# Swapping residues in a minibinder for a YceI-like protein

The target is a lipid/polyisoprenoid-binding YceI-like domain-containing protein from Streptomyces. The binding site consists mostly of beta strands, and the 64-residue binder lays its first strand between two of them.

Target sequence: MTSGTGTRSRAMERAAGVATYLIDPDDSSVSLHARSLASAGFRGVFRHVAGTLTLDRERPERTAFAVYATASSLDTGSEERDARMCGAAFLDAGRHPLVSFWSSSAEVHHAGLFRLVGNLSLRGITQPLVVDAVRHERAHGPQGPEFVTVAGRSVLKRSE

Starting binder: MDDIDVTFNMKLEDPSDADEVEQEMKWKDKDGKEYRLRIKVKLGKKDLEVELEPDSEVEEFFAQ

Structure prediction before any mutation:
């Protein structure tokens, strides 16, 4: 308990302006809206998500975001559709339990807008993905940690 | 052409400037099999390590 106070100064200098936040799984969601000519489409949400956001105030282009969702937690409101979507035609959840995104670079724009360039792993296949997002930072909280909200979107295209 | 729109809304909290930050999540699939996801972020040259049990191999990812 007594260790760490002096260490913060040295560690902060080496990682100046860098902080890592944890996704709150109870107040965070990843949602899908699938459109298909073969069906009416569907909406779903992943119930189990985790991940991190690392902000670098000195080098904001080094913003790093990683999100992991358990494939089997997809909830489309239909047990039959959930089973089909977790199967080999889409998520293949038994063999590939995680859907993952991790960014490799960020383009930072005004008003909290940013674009994350990274990779999506889905069904064991890793492919590039670009995510457009907005973040809102709370600089101060009463006695508690700062928090950040990030709302983002992307499109997965099947034809590629 | 079938597109899937993905949206997310995240609340991110518990900021840390420590050299290493860790998060763990546990769940069961529909068959009752238990899993544990552990995410470890190391500041500096290493960015992200991810471990999923029962597959205990460590995955490393780079974030720029």
């Amino acid at each position: 308990m007594t260790s760490g106070t002096g260490t913060r100064s040295r560690a902060m200098e080496r990682a100046a302006g860098v902080a890592t936040y944890l996704i709150d799984p109870d107040d965070s969601s990843v949602s899908l809206h699938a459109r298909s000519l073969a069906s009416a489409g569907f909406r779903g949400v992943f119930r189990h998500v985790a991940g991190t956001l690392t902000l670098d105030r000195e080098r904001p282009e080094r913003t790093a975001f990683a999100v992991y969702a358990t494939a089997s937690s997809l909830d489309t409101g239909s047990e039959e559709r959930d089973a089909r979507m977790c199967g080999a035609a889409f998520l293949d959840a038994g063999r590939h339990p995680l859907v993952s995104f991790w960014s490799s670079s960020a383009e930072v724009h005004h008003a909290g807008l940013f674009r994350l360039v990274g990779n999506l792993s889905l069904r064991g296949i890793t492919q590039p993905l670009v995510v457009d997002a907005v973040r809102h930072e709370r600089a101060h909280g009463p006695q508690g940690p700062e928090f950040v909200t990030v709302a983002g979107r992307s499109v997965l295209k099947r034809s590629e | 052409m079938d597109d899937i729109d993905v949206t997310f809304n995240m609340k991110l909290e518990d900021p840390s400037d420590a050299d290493e930050v860790e998060q763990e999540m546990k769940w069961k699939d529909k068959d009752g099999k238990e899993y544990r996801l552990r995410i470890k972020v190391k500041l500096g040259k290493k960015d992200l390590e991810v471990e999923l049990e029962p597959d205990s191999e460590v995955e490393e990812f780079f974030a720029q």

Every structure and outcome here is a computed prediction, with nothing measured in an assay. Each trial modifies the best design so far, called the reference. Swapped residues belong to the binder, and the residues they contact belong to the target.

## Trial 1: Asp17 to Val, Ala63 to Glu

Loop residue Asp17 grazes Val18, while helical Ala63 has no stable contact. Is this variant predicted to bind worse than the reference?

Result: Yes, worse. Val17 only brushes Arg10, Glu63 finds no partner, and binder Leu43 loses target Val18. An exposed loop may suit aspartate better than greasy valine.

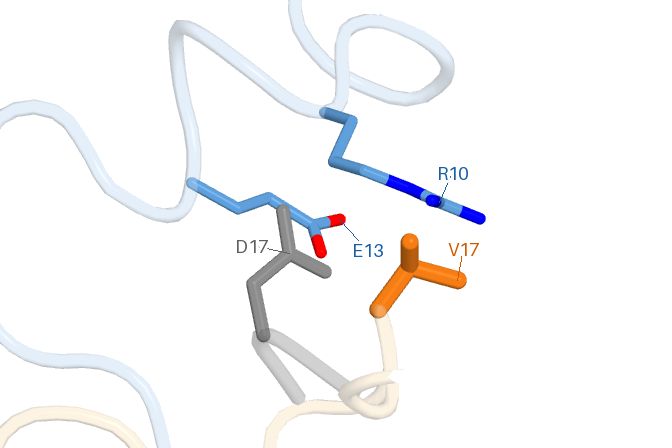
Asp17 to Val, overlaid near target Arg10 and Glu13, with the old side chain gray, the new one orange and the target blue. Throughout, dashed lines are the polar contacts of just the one model drawn; some don't hold up in repeat predictions, and the text doesn't count them.

## Trial 2: Asp5 to Glu, Glu13 to Pro

In the first strand, Asp5 forms a salt bridge with Arg35. Glu13 makes a backbone hydrogen bond with Leu22 but lies near like-charged Asp24. Will the modelled binding be less tight?

Result: No, about equally tight. The longer Glu5 reaches both Arg35 and Arg153. Proline removes the charge repulsion but loses the backbone bond, so gains and losses may cancel.

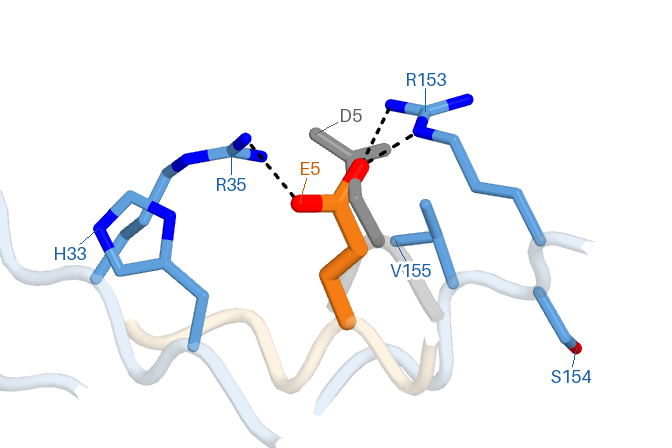
Asp5 to Glu beside target Arg35 and Arg153.

## Trial 3: Phe8 to Gly, Met10 to Lys, Glu13 to Asp, Asp29 to Gln

Phe8 nestles among Val30, Phe65, Val131 and Val150, and Met10 against Ile23, Phe65 and Val67. Glu13 pairs with Leu22; Asp29 has no steady partner. What is the predicted consequence for binding?

Result: Greatly reduced binding, with no reliable pose. Deleting an aromatic ring and putting a charge among hydrophobic residues are the likeliest causes.

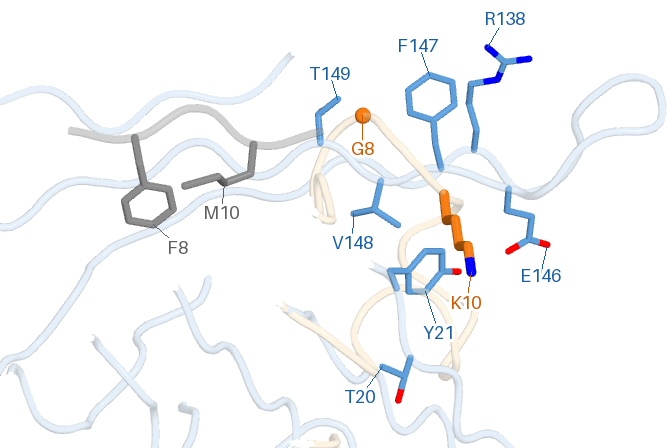
Met10 to Lys and Phe8 to Gly, overlaid on the earlier pose, with target Tyr21, Phe147 and Val148.

## Trial 4: Val41 to Leu, Phe61 to Leu

Val41, in the third strand, rests against Thr52. Helical Phe61 makes no lasting contact. Is the variant a worse binder in the model?

Result: Yes, it is worse. Leu41 meets Thr20 instead, and Leu61 skims Trp102. Binder Ser16 and Val21 both lose target Thr20, suggesting that the larger Leu41 displaces its neighbours.

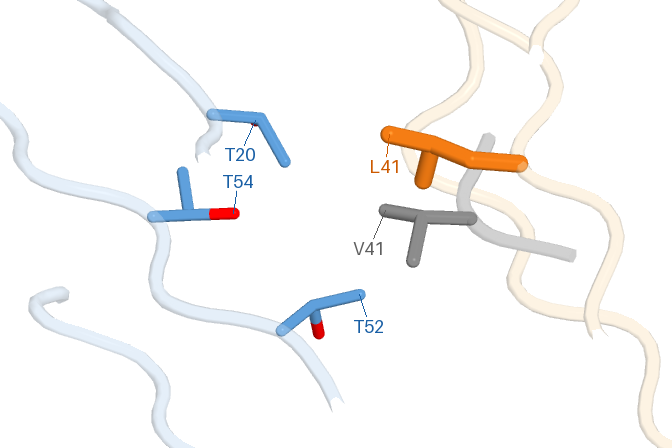
Val41 to Leu with target Thr20, Thr52 and Thr54.

## Trial 5: Leu12 to Ile, Ser16 to Asn

Leu12 sits among Tyr21, Ile23, Leu53, Val148 and Val150. Loop residue Ser16 bonds to the backbone of Thr20. Should we expect the target to be held less tightly?

Result: Yes, far less tightly, and the binder cannot be placed with confidence. Isoleucine branches nearer the backbone and may fit this pocket poorly, though Asn16 could also be responsible.

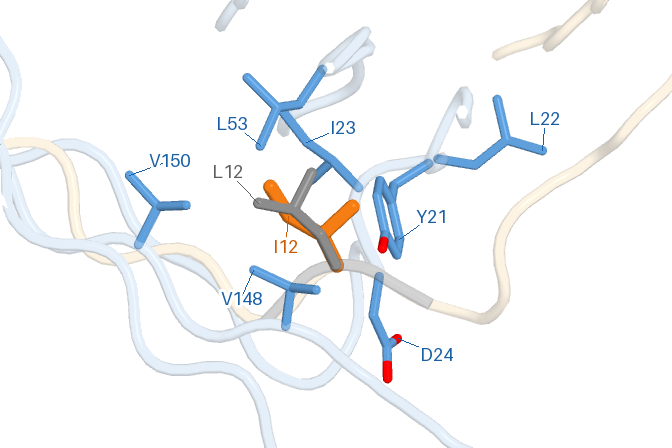
Leu12 to Ile among target Tyr21, Ile23, Leu53 and Val148.

## Trial 6: Thr7 to Ser, Leu43 to Asn

Thr7 pairs with the backbone of Ser31, and loop residue Leu43 leans on Val18. What happens to predicted binding?

Result: It is greatly enhanced, and this variant becomes the reference. Ser7 keeps the backbone pairing, Asn43 hydrogen-bonds to Thr20, and binder Asp17 gains a salt bridge with target Arg14. A polar loop residue plausibly suits this edge of the site, but neither swap is tested alone.

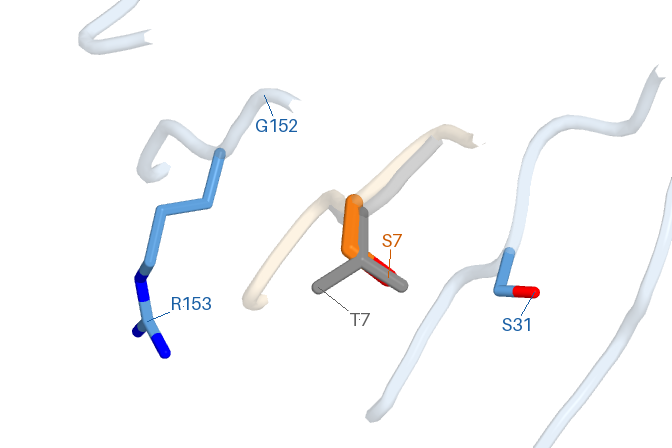
Thr7 to Ser with target Ser31, Gly152 and Arg153.

## Trial 7: Asp5 to Glu, Glu22 to Asp, Leu48 to Val, Val50 to Ala

Asp5 pairs with His33, and Glu22 grazes Leu22. In the fourth strand, Leu48 lightly touches Ala66, Tyr68 and Trp102, while Val50 presses against Tyr68. Is predicted binding worse than the reference's?

Result: Yes, much worse. Glu5 again bridges Arg35 and Arg153, but the three shortened side chains lose their contacts. Thinner packing around Tyr68 may outweigh the salt bridges.

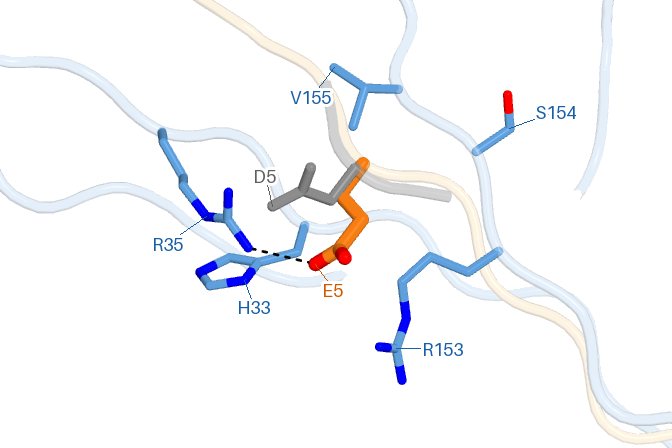
Asp5 to Glu near target His33, Arg35 and Arg153.

## Trial 8: Asp3 to Gln, Met10 to Tyr

Asp3 lies against Val155 and Lys157. Met10 contacts Ile23, Ser28, Phe65 and Val67. Will the computed grip be looser?

Result: Yes, much looser. Gln3 hydrogen-bonds to Arg35. Tyr10 shifts toward Thr52 and Leu53 and loses methionine's backbone bond with Val150, so a rigid ring may disrupt the strand pairing.

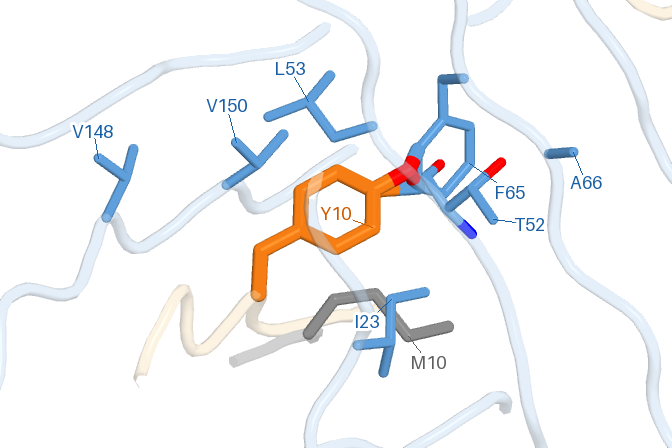
Met10 to Tyr among target Ile23, Leu53, Phe65 and Val150.

## Trial 9: Val50 to Lys, Phe61 to Tyr

Val50 contacts Tyr68, while Phe61 has no steady partner. How does predicted binding respond?

Result: It is reduced. Neither new residue holds onto the target, and binder Asp17 loses its salt bridge. Lysine is probably a poor substitute for a compact hydrophobic group beside Tyr68.

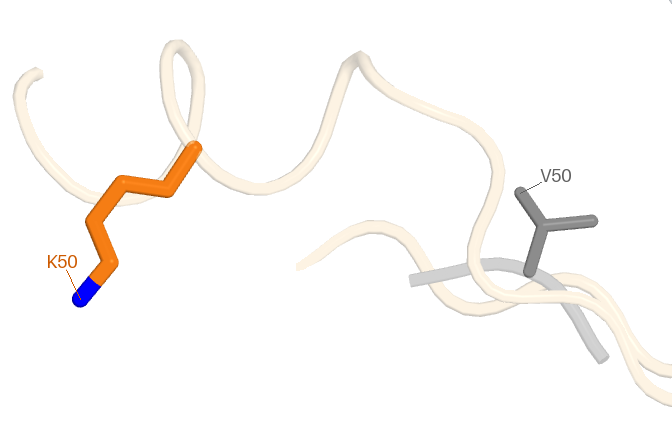
Val50 to Lys, old binder overlaid on the new pose, with no target residue near enough to draw.

## Trial 10: Met10 to Trp, Asp14 to Glu, Pro15 to Glu, Ile39 to Val

Met10 occupies the pocket by Phe65. Loop residues Asp14 and Pro15 adjoin Tyr21 and Glu146, and Ile39 contacts Ala50 and Tyr68. Does this variant model as a worse binder?

Result: Yes, far worse, with no dependable pose. Tryptophan may overfill the pocket, and Glu15 could repel target Glu146.

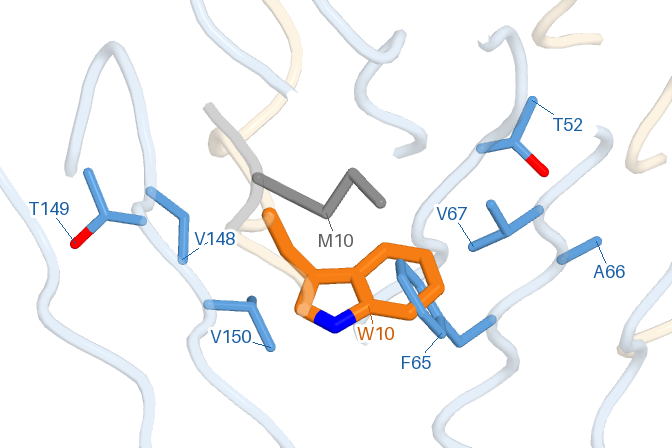
Met10 to Trp, overlaid on the earlier pose, near target Phe65, Val67 and Val150.

## Trial 11: Asp3 to Glu, Asn9 to Val, Glu13 to Pro, Val50 to Ala

Asp3 touches Val155 and Lys157, Asn9 and Glu13 pair with the backbones of Ser29 and Leu22, and Val50 meets Tyr68. Is looser binding expected?

Result: Yes, looser. Glu3 gains a backbone bond with Arg35, Val9 keeps its pairing, and Ala50 still reaches Tyr68. Pro13 drops the Leu22 bond, as it does in the neutral trial 2, so the contacts identify no clear cause.

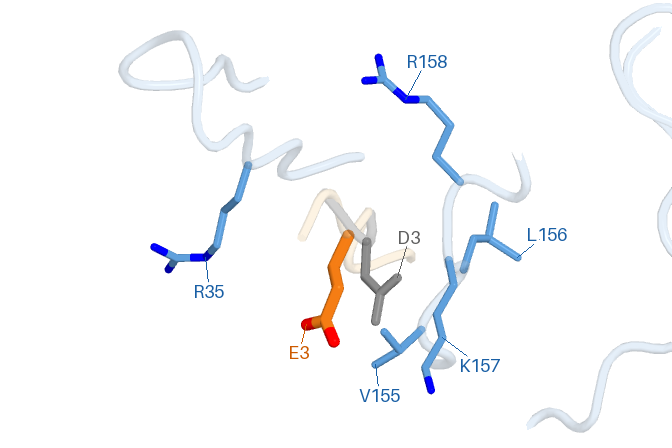
Asp3 to Glu with target Arg35, Val155 and Lys157.

## Trial 12: Val6 to Thr, Lys11 to His, Gln23 to Phe, Phe62 to Gly

Val6 contacts Leu32 and Leu156, Lys11 forms a salt bridge with Asp27, and Gln23 hydrogen-bonds to the backbones of Ile23 and Gly51. Helical Phe62 has no stable contact. What is the predicted effect on binding?

Result: A large loss, leaving the pose uncertain. Histidine is mostly uncharged and phenylalanine cannot replace glutamine's hydrogen bonds, so two polar anchors probably disappear together.

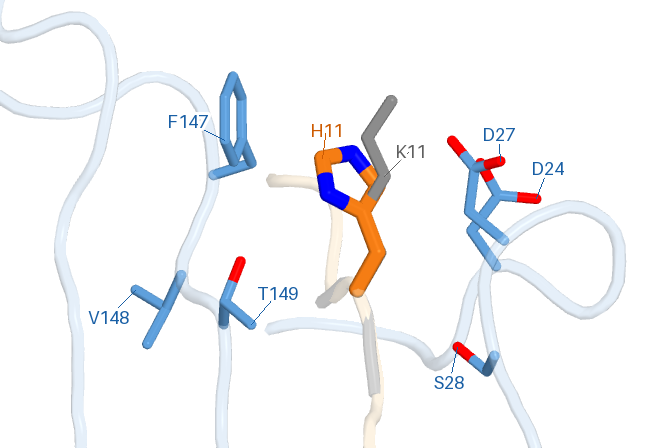
Lys11 to His beside target Asp24, Asp27 and Phe147.

## Trial 13: Leu48 to Trp, Phe62 to Leu

Leu48 skims Ala66, Tyr68 and Trp102, while Phe62 has no regular partner. Is this variant predicted to bind worse?

Result: Yes, worse. Despite its bulk, Trp48 only brushes Tyr68, and Leu62 makes no steady contact. Binder Asp17 loses its salt bridge, but the contacts leave the cause unclear.

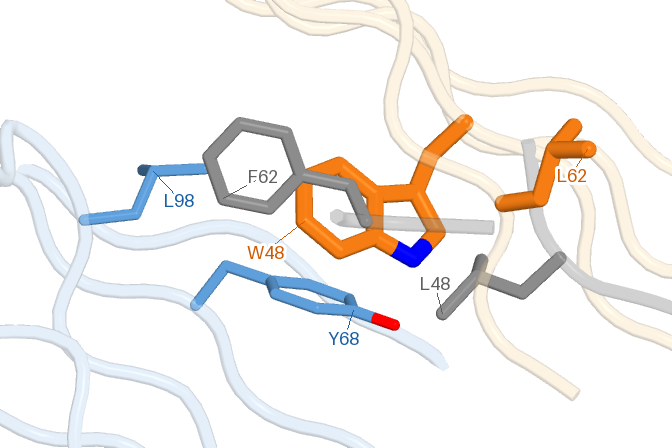
Leu48 to Trp and Phe62 to Leu, overlaid near target Tyr68 and Leu98.

## Trial 14: Asp5 to Thr, Ile39 to Tyr

Asp5 pairs with His33, and Ile39, in the third strand, lies against Ala50 and Tyr68. Will modelled binding be weaker?

Result: Yes, far weaker, and no trustworthy pose emerges. Tyrosine may crowd the contact between the sheets, while threonine removes a negative charge near target arginines.

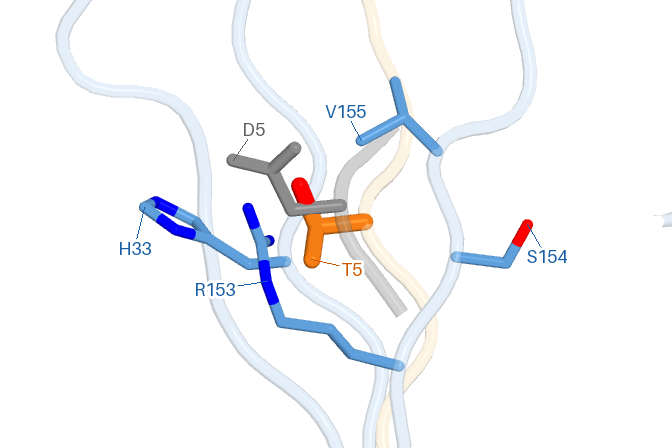
Asp5 to Thr with target His33, Arg153 and Val155.

## Trial 15: Asp3 to Gly, Ser7 to Ala, Lys11 to Leu, Pro15 to Leu

Asp3 touches Val155 and Lys157, Ser7 pairs with Ser31, Lys11 bridges to Asp27, and Pro15 rests against Tyr21 and Glu146. What follows for predicted binding?

Result: It falls sharply, and the binder's placement is unreliable. Leu11 cannot form the salt bridge, and losing proline while adding glycine may loosen both ends of the strand.

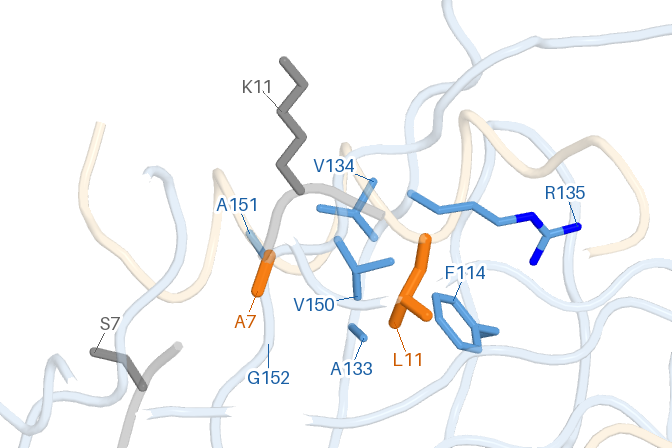
Lys11 to Leu and Ser7 to Ala, overlaid on the earlier pose, with target Phe114, Arg135 and Val150.

## Trial 16: Glu22 to Lys, Gln23 to Trp

In the second strand, Glu22 grazes Leu22, and Gln23 hydrogen-bonds to Ile23 and Gly51. Is computed binding worse than the reference's?

Result: Yes, much worse. Lys22 finds no partner, and Trp23 keeps only a contact with Ala50. Losing glutamine's hydrogen bonds is a plausible cause.

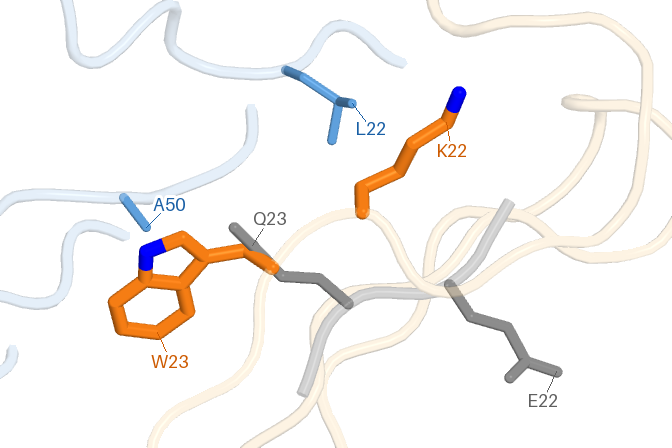
Gln23 to Trp and Glu22 to Lys, overlaid near target Leu22 and Ala50.

## Trial 17: Asp2 to Ser, Ile4 to Leu, Val6 to Ile, Asp55 to Gln

Asp2 touches Ser36 and bridges to Arg158. Ile4 and Val6 both contact Leu32 and Leu156, with Ile4 also reaching Phe90. Loop residue Asp55 has no steady partner. Will the predicted hold be less tight?

Result: No, tighter, and this variant becomes the reference. Leu4 exchanges Phe90 for Ala34, Ile6 retains Leu32, and binder Phe62 now meets target Trp102. Ser2 gives up the salt bridge, and Gln55 remains free. Reshaped hydrophobic packing may help, though no single swap can take the credit.

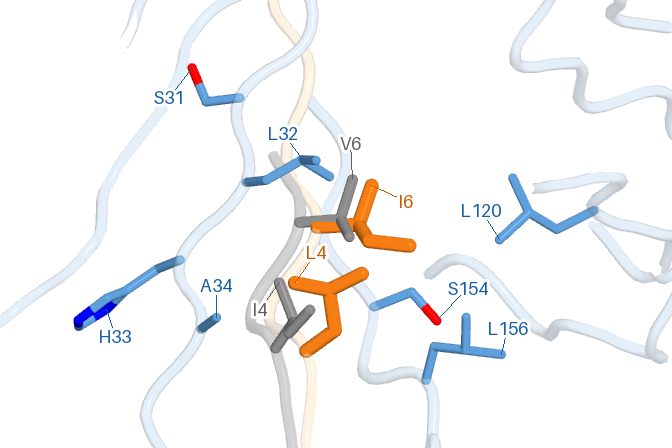
Ile4 to Leu and Val6 to Ile beside target Leu32, Ala34 and Leu156.

## The final design

The best design combines the swaps from trials 6 and 17. It is predicted to bind far better than the starting binder, with a confidently modelled interface.

Final binder: MSDLDISFNMKLEDPSDADEVEQEMKWKDKDGKEYRLRIKVKNGKKDLEVELEPQSEVEEFFAQ

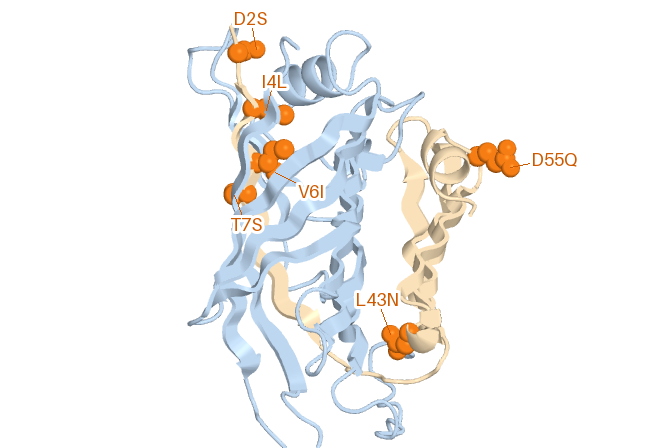
The final complex, with the target pale blue, the binder pale orange and the changed side chains as orange spheres.

## What this target wants

The predictions favor a first strand that pairs with target backbone on both sides and presents hydrophobic side chains at binder positions 4, 6, 8, 10 and 12. Leu, Ile, Phe, Met and Leu fill these in the best design. Every variant replacing Phe8, Met10 or Leu12 fares much worse, although always alongside other swaps.

They also favor polar anchors on the binder: an acid at position 5 near target Arg35, Lys11 facing target Asp27, Gln23 bonding to target backbone, and Asn43 beside target Thr20. Binder Ile39 and Val50 supply compact packing against target Tyr68.

The modelled results argue against charge or large rings at binder position 10, aromatics at 23 and 39, and trimming several side chains around target Tyr68 at once.